# Nanobody replacements against a long-chain-fatty-acid–CoA ligase

The target is a long-chain-fatty-acid–CoA ligase from Mycobacteriaceae, possibly a single domain of it.

Target sequence: MARHYLYTDRRLVSVRPEVAWTVLTDHDRMAEWMPARKVVLEVPGGPDRHGVGAIRAIHSFGTIIRERITTFDAPTTLRYELVSGLPFRDYAGQITVEPQAGGSRISTEISFRTIVPGTQLLVAIAIRVTSARAARAANRRAC

Starting nanobody, numbered sequentially like the target: DVQLQASGGGSVQAGGSLRLSCVASQNINKFIFMGWYRQVPGSQRERVALINRGGGSDAGSVEGRFTISRDNAKNSIYLQMNNLKPEDSAVYYCRADIKDTYWGQGTQVTVSS

Folding the sequences together gives this model.
């Protein structure tokens, strides 16, 4: 039975929204913080090469996860959807960057349906790990 | 061009319950996410609960006291708020996300001790 899941994460960072946005959306440097072997921008978006229509390939352990960027509203909102590489249907993610006293707040939401029961735990772990690493990367840009 | 109408706020004593409603002007199956946010004057809006188009939901920030639900036939989402505490007092906003983000006007919730 295919179940719907929604996982969320929220992080505070000490940098301005524009700086956090750059870290989150620079697909060419994404491997600096994403736990992946490499990240390749296979299809550039337009008019921003990181924007709508871009396809990023995340070379992870055991698979290549391909995601298409569907919304690119700099410096606030990034939305993406899964193209291939994970056993999920209707997989969509949203990252929002908002100003906060002392910096920015990064909110991440991931919505999906499982094909294989139990695989949702991969996303539950991944959202926390990737969000924590993105926040650390953003904070390092303050230095 | 989406309109969201939030209602169901009011005053209640601590320990009480309220149910908020949000009616959309379009079919809610079009939205990737819908949810409830709350705001105390002088603070930023805080995410309270989210629901996706398949009924997957998250309200972890309120320790299981709140439940979000949807009714596609009525183009509505709801927030059932139980065991209310004075710190839950805020204006509650409905939000819907597709390519753009849409907000309702908000509905006031006041919890007295």
């Amino acid at each position: 039975m295919a179940r719907h899941y929604l996982y969320t994460d929220r992080r505070l960072v000490s940098v301005r929204p524009e700086v956090a946005w750059t870290v989150l959306t620079d697909h060419d440097r994404m491997a600096e913080w994403m736990p992946a072997r490499k990240v390749v921008l296979e299809v550039p978006g337009g008019p921003d090469r990181h924007g709508v229509g871009a396809i990023r390939a995340i070379h992870s352990f055991g698979t290549i996860i391909r995601e298409r960027i569907t919304t690119f509203d700099a410096p606030t909102t990034l939305r993406y959807e899964l193209v291939s590489g994970l056993p999920f249907r209707d997989y969509a993610g949203q990252i929002t960057v908002e100003p906060q006293a002392g910096g920015s707040r990064i909110s991440t939401e991931i919505s999906f349906r499982t094909i294989v029961p139990g695989t949702q735990l991969l996303v539950a772990i991944a959202i926390r790990v990737t969000s924590a690493r993105a926040a650390r990367a953003a904070n390092r840009r303050a230095c | 061009d989406v309109q969201l109408q939030a209602s169901g706020g009011g005053s209640v004593q601590a320990g009480g319950s309220l149910r908020l409603s949000c009616v959309a002007s379009q079919n809610i199956n079009k939205f990737i996410f819908m949810g409830w946010y709350r705001q105390v004057p002088g603070s930023q809006r805080e995410r309270v609960a989210l629901i996706n188009r398949g009924g997957g939901s998250d309200a972890g920030s309120v320790e299981g006291r709140f439940t979000i639900s949807r009714d596609n036939a009525k183009n509505s989402i709801y927030l059932q708020m139980n065991n209310l505490k004075p710190e839950d007092s805020a204006v509650y906003y409905c939000r819907a996300d597709i390519k753009d983000t849409y907000w309702g006007q908000g509905t006031q919730v006041t919890v007295s001790s």

Every structure here is a prediction, and every statement about binding is inferred from those structures without any measurement.

## CDR1 and CDR2 on the target's strands

What does p.Gly54Arg do in the nanobody's CDR2, where the glycine only grazes target His4?

It is predicted to destabilize the complex. The mutant cannot be placed reliably on the target, so its contacts are unknown. A long, charged side chain may be hard to accommodate where there was none.

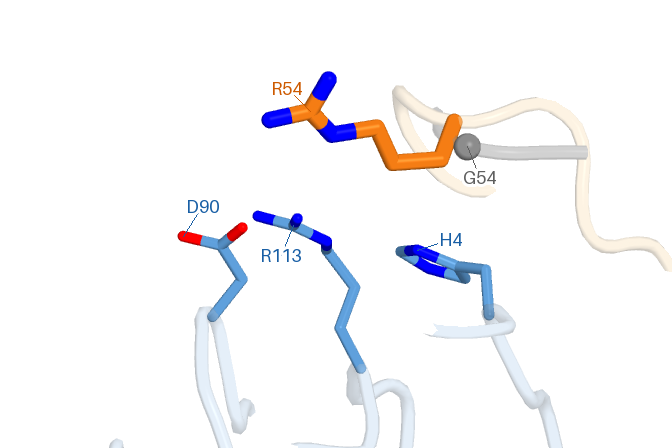
The p.Gly54Arg replacement near target His4, Asp90 and Arg113, with the old residue in gray, the new one in orange and target residues in blue. Here and below, any dashes link polar atoms that lie close in one sampled model; the text follows the consensus of the predictions, so the two can differ.

How does p.Leu50Ala fare, shortening a CDR2 leucine that rests against target Leu6 and Glu109?

The modelled interface deteriorates, and no dependable binding position emerges. Alanine is probably too short to cover the nonpolar surface that leucine reaches.

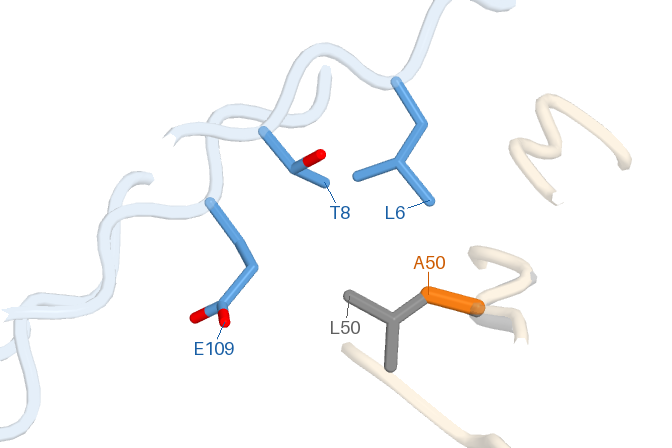
The p.Leu50Ala mutant laid onto the earlier pose, with target Leu6, Thr8 and Glu109.

CDR1's Phe33 lies against target Leu6, Gln94, Glu109 and Ser111. What comes of p.Phe33Trp?

Predicted binding is reduced, and the arrangement of the complex becomes uncertain. Tryptophan is still aromatic, but its larger, partly polar ring may not suit a site shaped around phenylalanine.

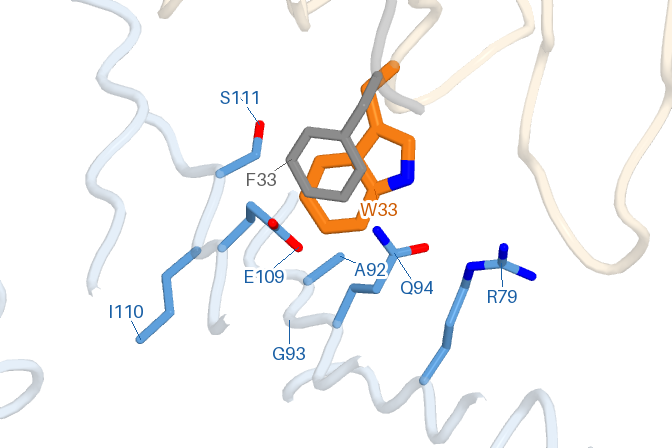
The p.Phe33Trp replacement among target residues including Ala92, Gln94, Glu109, Ile110 and Ser111.

What about p.Gly54Ser, a small addition to the glycine at the edge of target His4?

The modelled interface deteriorates, again without a trustworthy placement. Since both small and large side chains fare poorly, the loop may need a backbone shape that glycine adopts most easily.

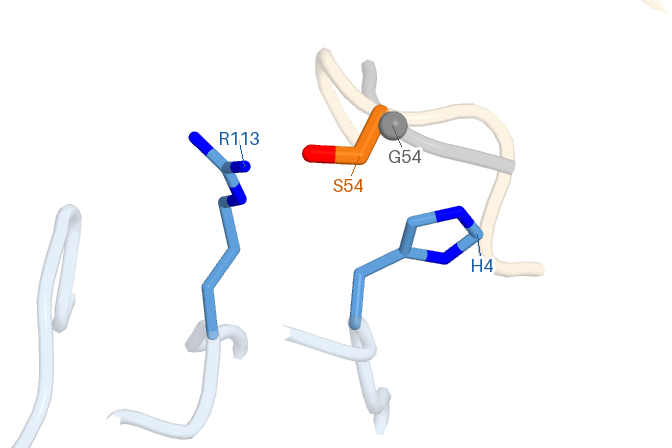
The p.Gly54Ser replacement near target His4 and Arg113.

## The margins of CDR3 and CDR2

How does p.Asp100Leu affect CDR3, where the aspartate makes only slight contact with target Arg79?

Predicted binding is essentially unchanged, and the starting nanobody remains the best design so far. Leucine stays just as distant from the arginine, suggesting that the charge here contributes little.

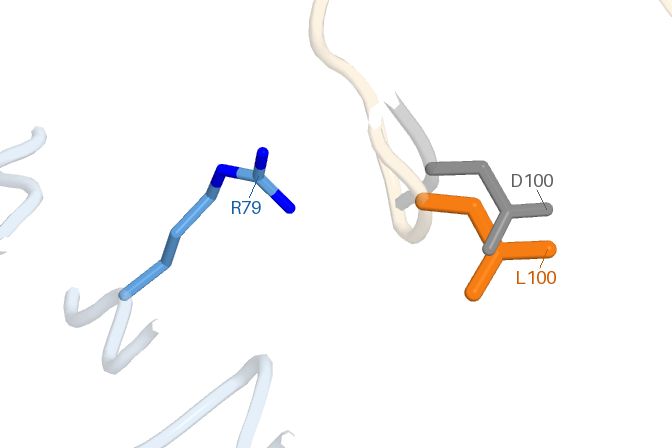
The p.Asp100Leu replacement beside target Arg79.

What follows from p.Gly56Ala, which adds a methyl group to a CDR2 glycine that skims target Leu6?

The modelled interface improves greatly, and this mutant becomes the best design so far. Ala56 settles against target His4 and Tyr5. Elsewhere, nanobody Phe33 reaches target Ile110, and nanobody Asp97 meets target Gln94 and hydrogen-bonds to it. The methyl group probably fills a gap and steadies the loop, seating the whole nanobody more closely.

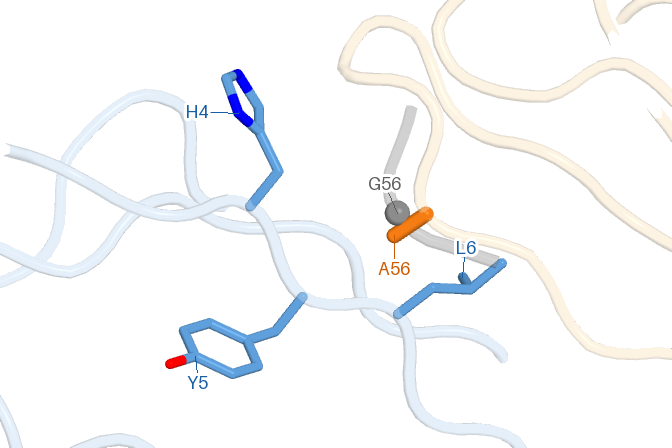
The p.Gly56Ala replacement with target His4, Tyr5 and Leu6.

With Ala56 in place, what does p.Gly54Asn make of the glycine's faint contact with target His4?

Predicted binding is sharply reduced. Asn54 touches target His4 and forms a hydrogen bond with it, but nanobody Phe33 leaves target Ile110 and nanobody Asp97 sits less closely against target Gln94. A local bond apparently cannot repay the loss of glycine's shape or flexibility.

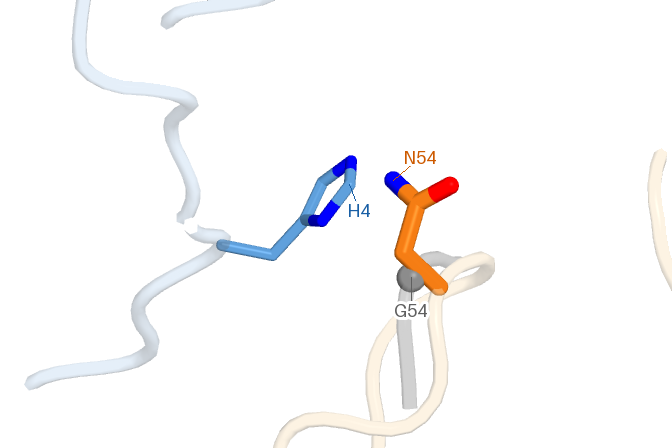
The p.Gly54Asn replacement beside target His4.

## Side chains in CDR1 and CDR2

In the best design so far, CDR1's Ile32 leans on target Ala92. What is the effect of p.Ile32Ala?

It is predicted to destabilize the complex severely. Ala32 makes no lasting contact with the target, and nanobody Asp97 loses both its packing and its hydrogen bond with target Gln94. Isoleucine's bulk may help support this part of the interface.

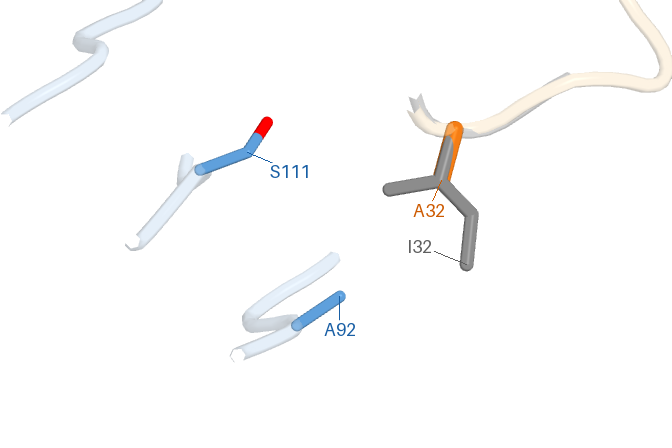
The p.Ile32Ala replacement with target Ala92 and Ser111.

What happens with p.Leu50Asn, which puts a polar group where leucine covers target Leu6 and Glu109?

The modelled interface deteriorates badly. Asn50 hydrogen-bonds to target Glu109 but gives up the leucine's packing. Nanobody Phe33, Arg45 and Arg47 also lose contacts with target Ile110, Arg105 and Thr8, respectively. Nonpolar coverage seems to matter more here than an added bond.

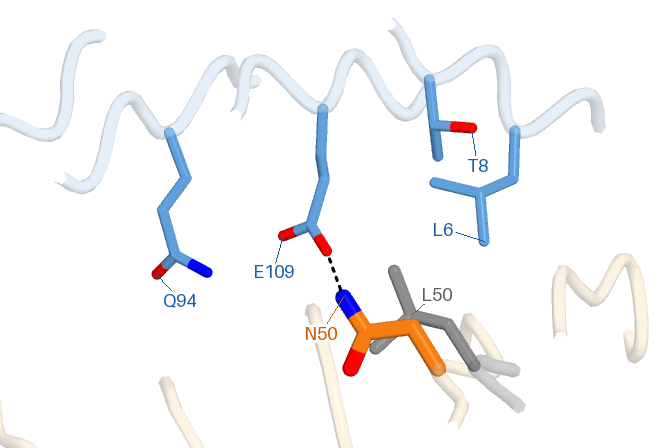
The p.Leu50Asn replacement with target Leu6, Thr8, Gln94 and Glu109.

How does p.Ile32Leu compare, moving the branch of the side chain that meets target Ala92?

Predicted binding is reduced. Leu32 still meets target Ala92, yet nanobody Phe33 loses target Ile110 and nanobody Asp97 loses its hydrogen bond to target Gln94. Isoleucine's particular shape, as well as its size, probably helps position these residues.

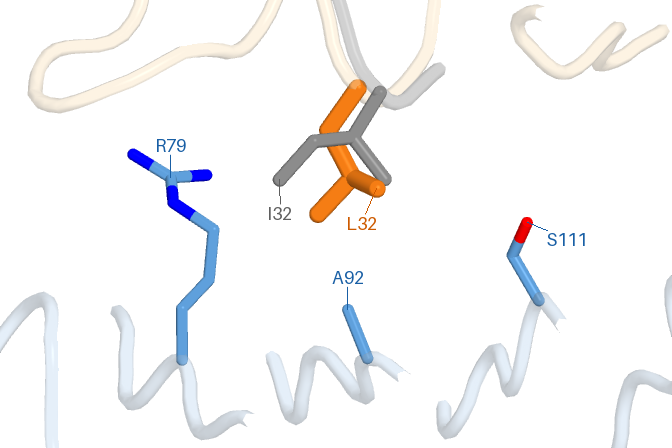
The p.Ile32Leu replacement with target Arg79, Ala92 and Ser111.

CDR2's Ser57 only brushes target Leu6. Where does p.Ser57Leu lead?

It leads to a large drop in predicted binding, with no reliable position for the nanobody. Leucine may be too bulky this close to the target's strand, or the loop may miss serine's hydroxyl.

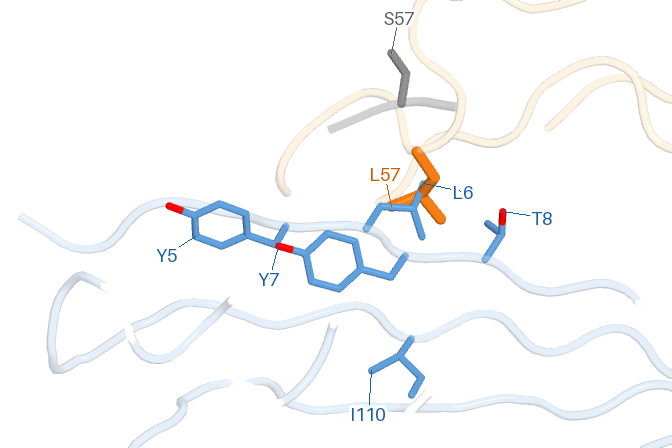
The p.Ser57Leu mutant laid onto the earlier pose, with target Tyr5, Leu6, Tyr7, Thr8 and Ile110.

And what of p.Ser57Thr, at the same light contact with target Leu6?

This replacement is predicted to stabilize the complex and is carried forward with Ala56. Thr57 itself remains only marginally in contact, but nanobody Asn52 now lies against target Leu6. Threonine keeps the hydroxyl and favors an extended backbone, so it may help by shaping CDR2.

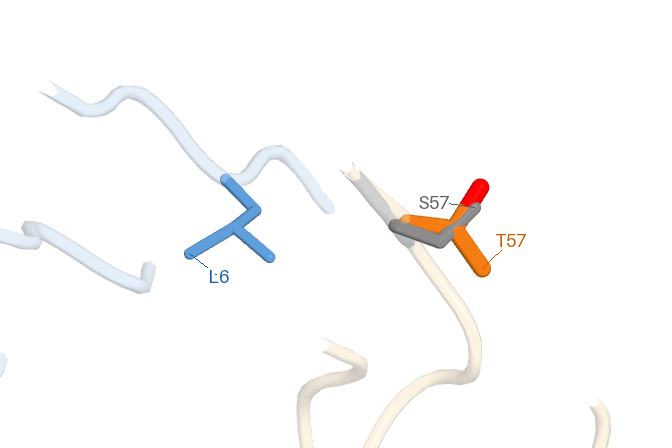
The p.Ser57Thr replacement beside target Leu6.

## CDR3 beside target Arg79

Nanobody Asp97 sits against target Arg79 and Gln94, forming a salt bridge with the first and a hydrogen bond with the second. What does p.Asp97Leu do?

The modelled interface deteriorates drastically, and the mutant has no convincing placement. Leucine can make neither polar interaction, which likely removes an anchor for CDR3.

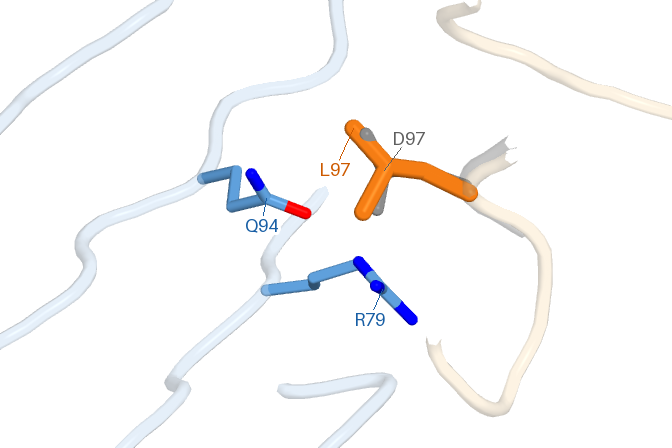
The p.Asp97Leu replacement with target Arg79 and Gln94.

In the best design so far, Ile98 of CDR3 hardly reaches target Thr71 and Arg79. How does p.Ile98Asn fare?

Predicted binding is improved, and Asn98 joins Ala56 and Thr57. Its backbone hydrogen-bonds to target Arg79, as the isoleucine's did in the starting design. Because that bond does not use the side chain, the benefit may come from a more favorable loop shape or from removing an exposed nonpolar group.

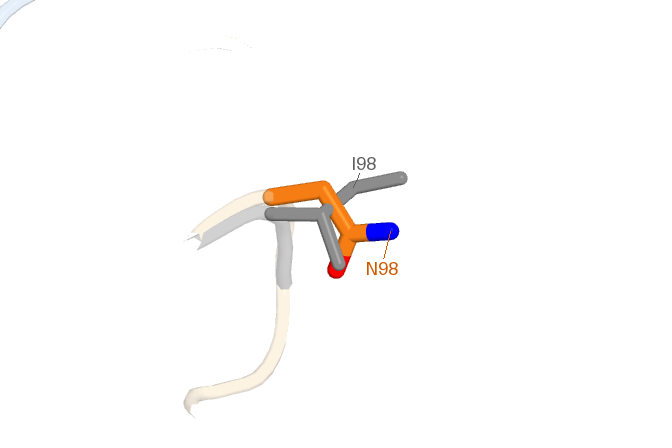
The p.Ile98Asn replacement, with no target residue close enough to be drawn.

## CDR2 and CDR1 over target Leu6

What results from p.Leu50Lys, which brings a positive charge to the leucine's place against target Leu6 and Glu109?

A steep fall in predicted binding results. Lys50 lies along target Glu109 and forms a salt bridge with it, but no longer covers target Leu6. The contact of nanobody Phe33 with target Ile110 also goes, as does the hydrogen bond from nanobody Asp97 to target Gln94. All the replacements tried here point to a need for leucine's nonpolar bulk.

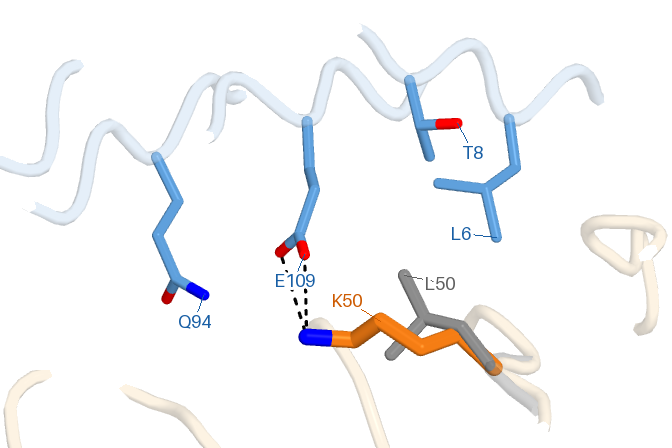
The p.Leu50Lys replacement with target Leu6, Thr8, Gln94 and Glu109.

CDR2's Asn52 touches target Leu6 and hydrogen-bonds to target Ser111 and the backbone of target Tyr5. What is the outcome of p.Asn52Phe?

It is predicted to destabilize the complex strongly, leaving the nanobody's position unresolved. A phenyl ring cannot make the amide's hydrogen bonds and probably crowds the site.

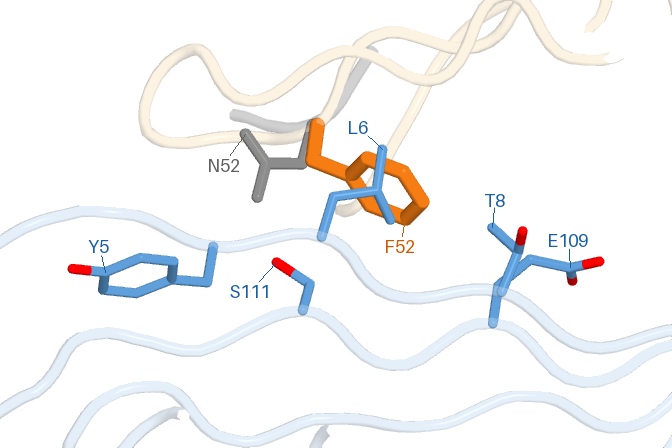
The p.Asn52Phe mutant laid onto the earlier pose, with target Tyr5, Leu6, Thr8, Glu109 and Ser111.

What does p.Phe33His do to the CDR1 ring that now spans target Leu6, Gln94, Glu109, Ile110 and Ser111?

Predicted binding is greatly reduced, and no credible arrangement is found. Histidine is smaller and more polar. Taken with the tryptophan mutant, this suggests that the site needs a fully nonpolar ring of phenylalanine's size.

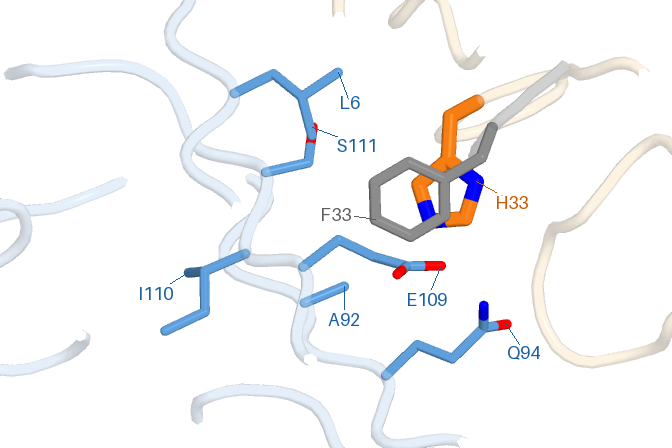
The p.Phe33His replacement with target Leu6, Ala92, Gln94, Glu109, Ile110 and Ser111.

How does p.Ile51Leu turn out, at a CDR2 position with only glancing contact to target Leu6?

The modelled interface deteriorates, so Ile51 stays. Leu51 touches the target just as lightly, and nanobody Asn52 even gains packing against target Ser111. These contacts do not explain the decline.

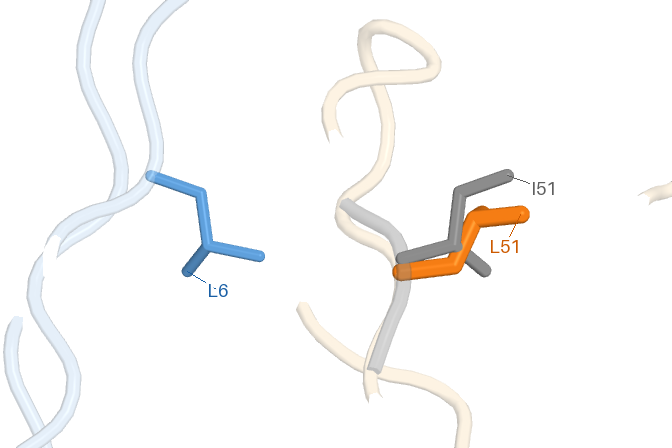
The p.Ile51Leu replacement beside target Leu6.

## The interface as a whole

The best design overall is p.Gly56Ala/p.Ser57Thr/p.Ile98Asn. Its predicted binding is far better than that of the starting nanobody, and its interface is modelled with confidence.

Final sequence: DVQLQASGGGSVQAGGSLRLSCVASQNINKFIFMGWYRQVPGSQRERVALINRGGATDAGSVEGRFTISRDNAKNSIYLQMNNLKPEDSAVYYCRADNKDTYWGQGTQVTVSS

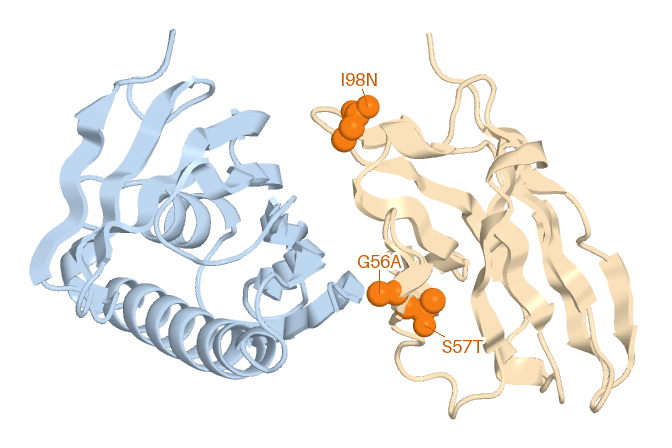
The whole final complex, with the target in pale blue, the nanobody in pale orange and the side chains that differ from the start as orange spheres.

What, then, does this target want from a binder?

The predictions favor well-fitted nonpolar side chains on its strands: binder Phe33 and Leu50 over target Leu6 and Glu109, Ile32 against target Ala92, and a small Ala56 against target Tyr5. Around these they favor specific polar partners, with binder Asn52 bonding to target Tyr5 and Ser111, and binder Asp97 to target Arg79 and Gln94. Binder Arg47 pairs with target Glu109 and binder Asp58 with target Thr8, although neither was varied.

In the binder's loops, the predictions prefer Gly54, Thr57 and Asn98, probably for the shapes they allow, along with Ile51, while position 100 tolerates aspartate or leucine. They argue against adding a side chain at binder position 54, resizing the ring at 33, putting large nonpolar groups at 52, 57 or 97, and trading the packing of Leu50 for a hydrogen bond or salt bridge.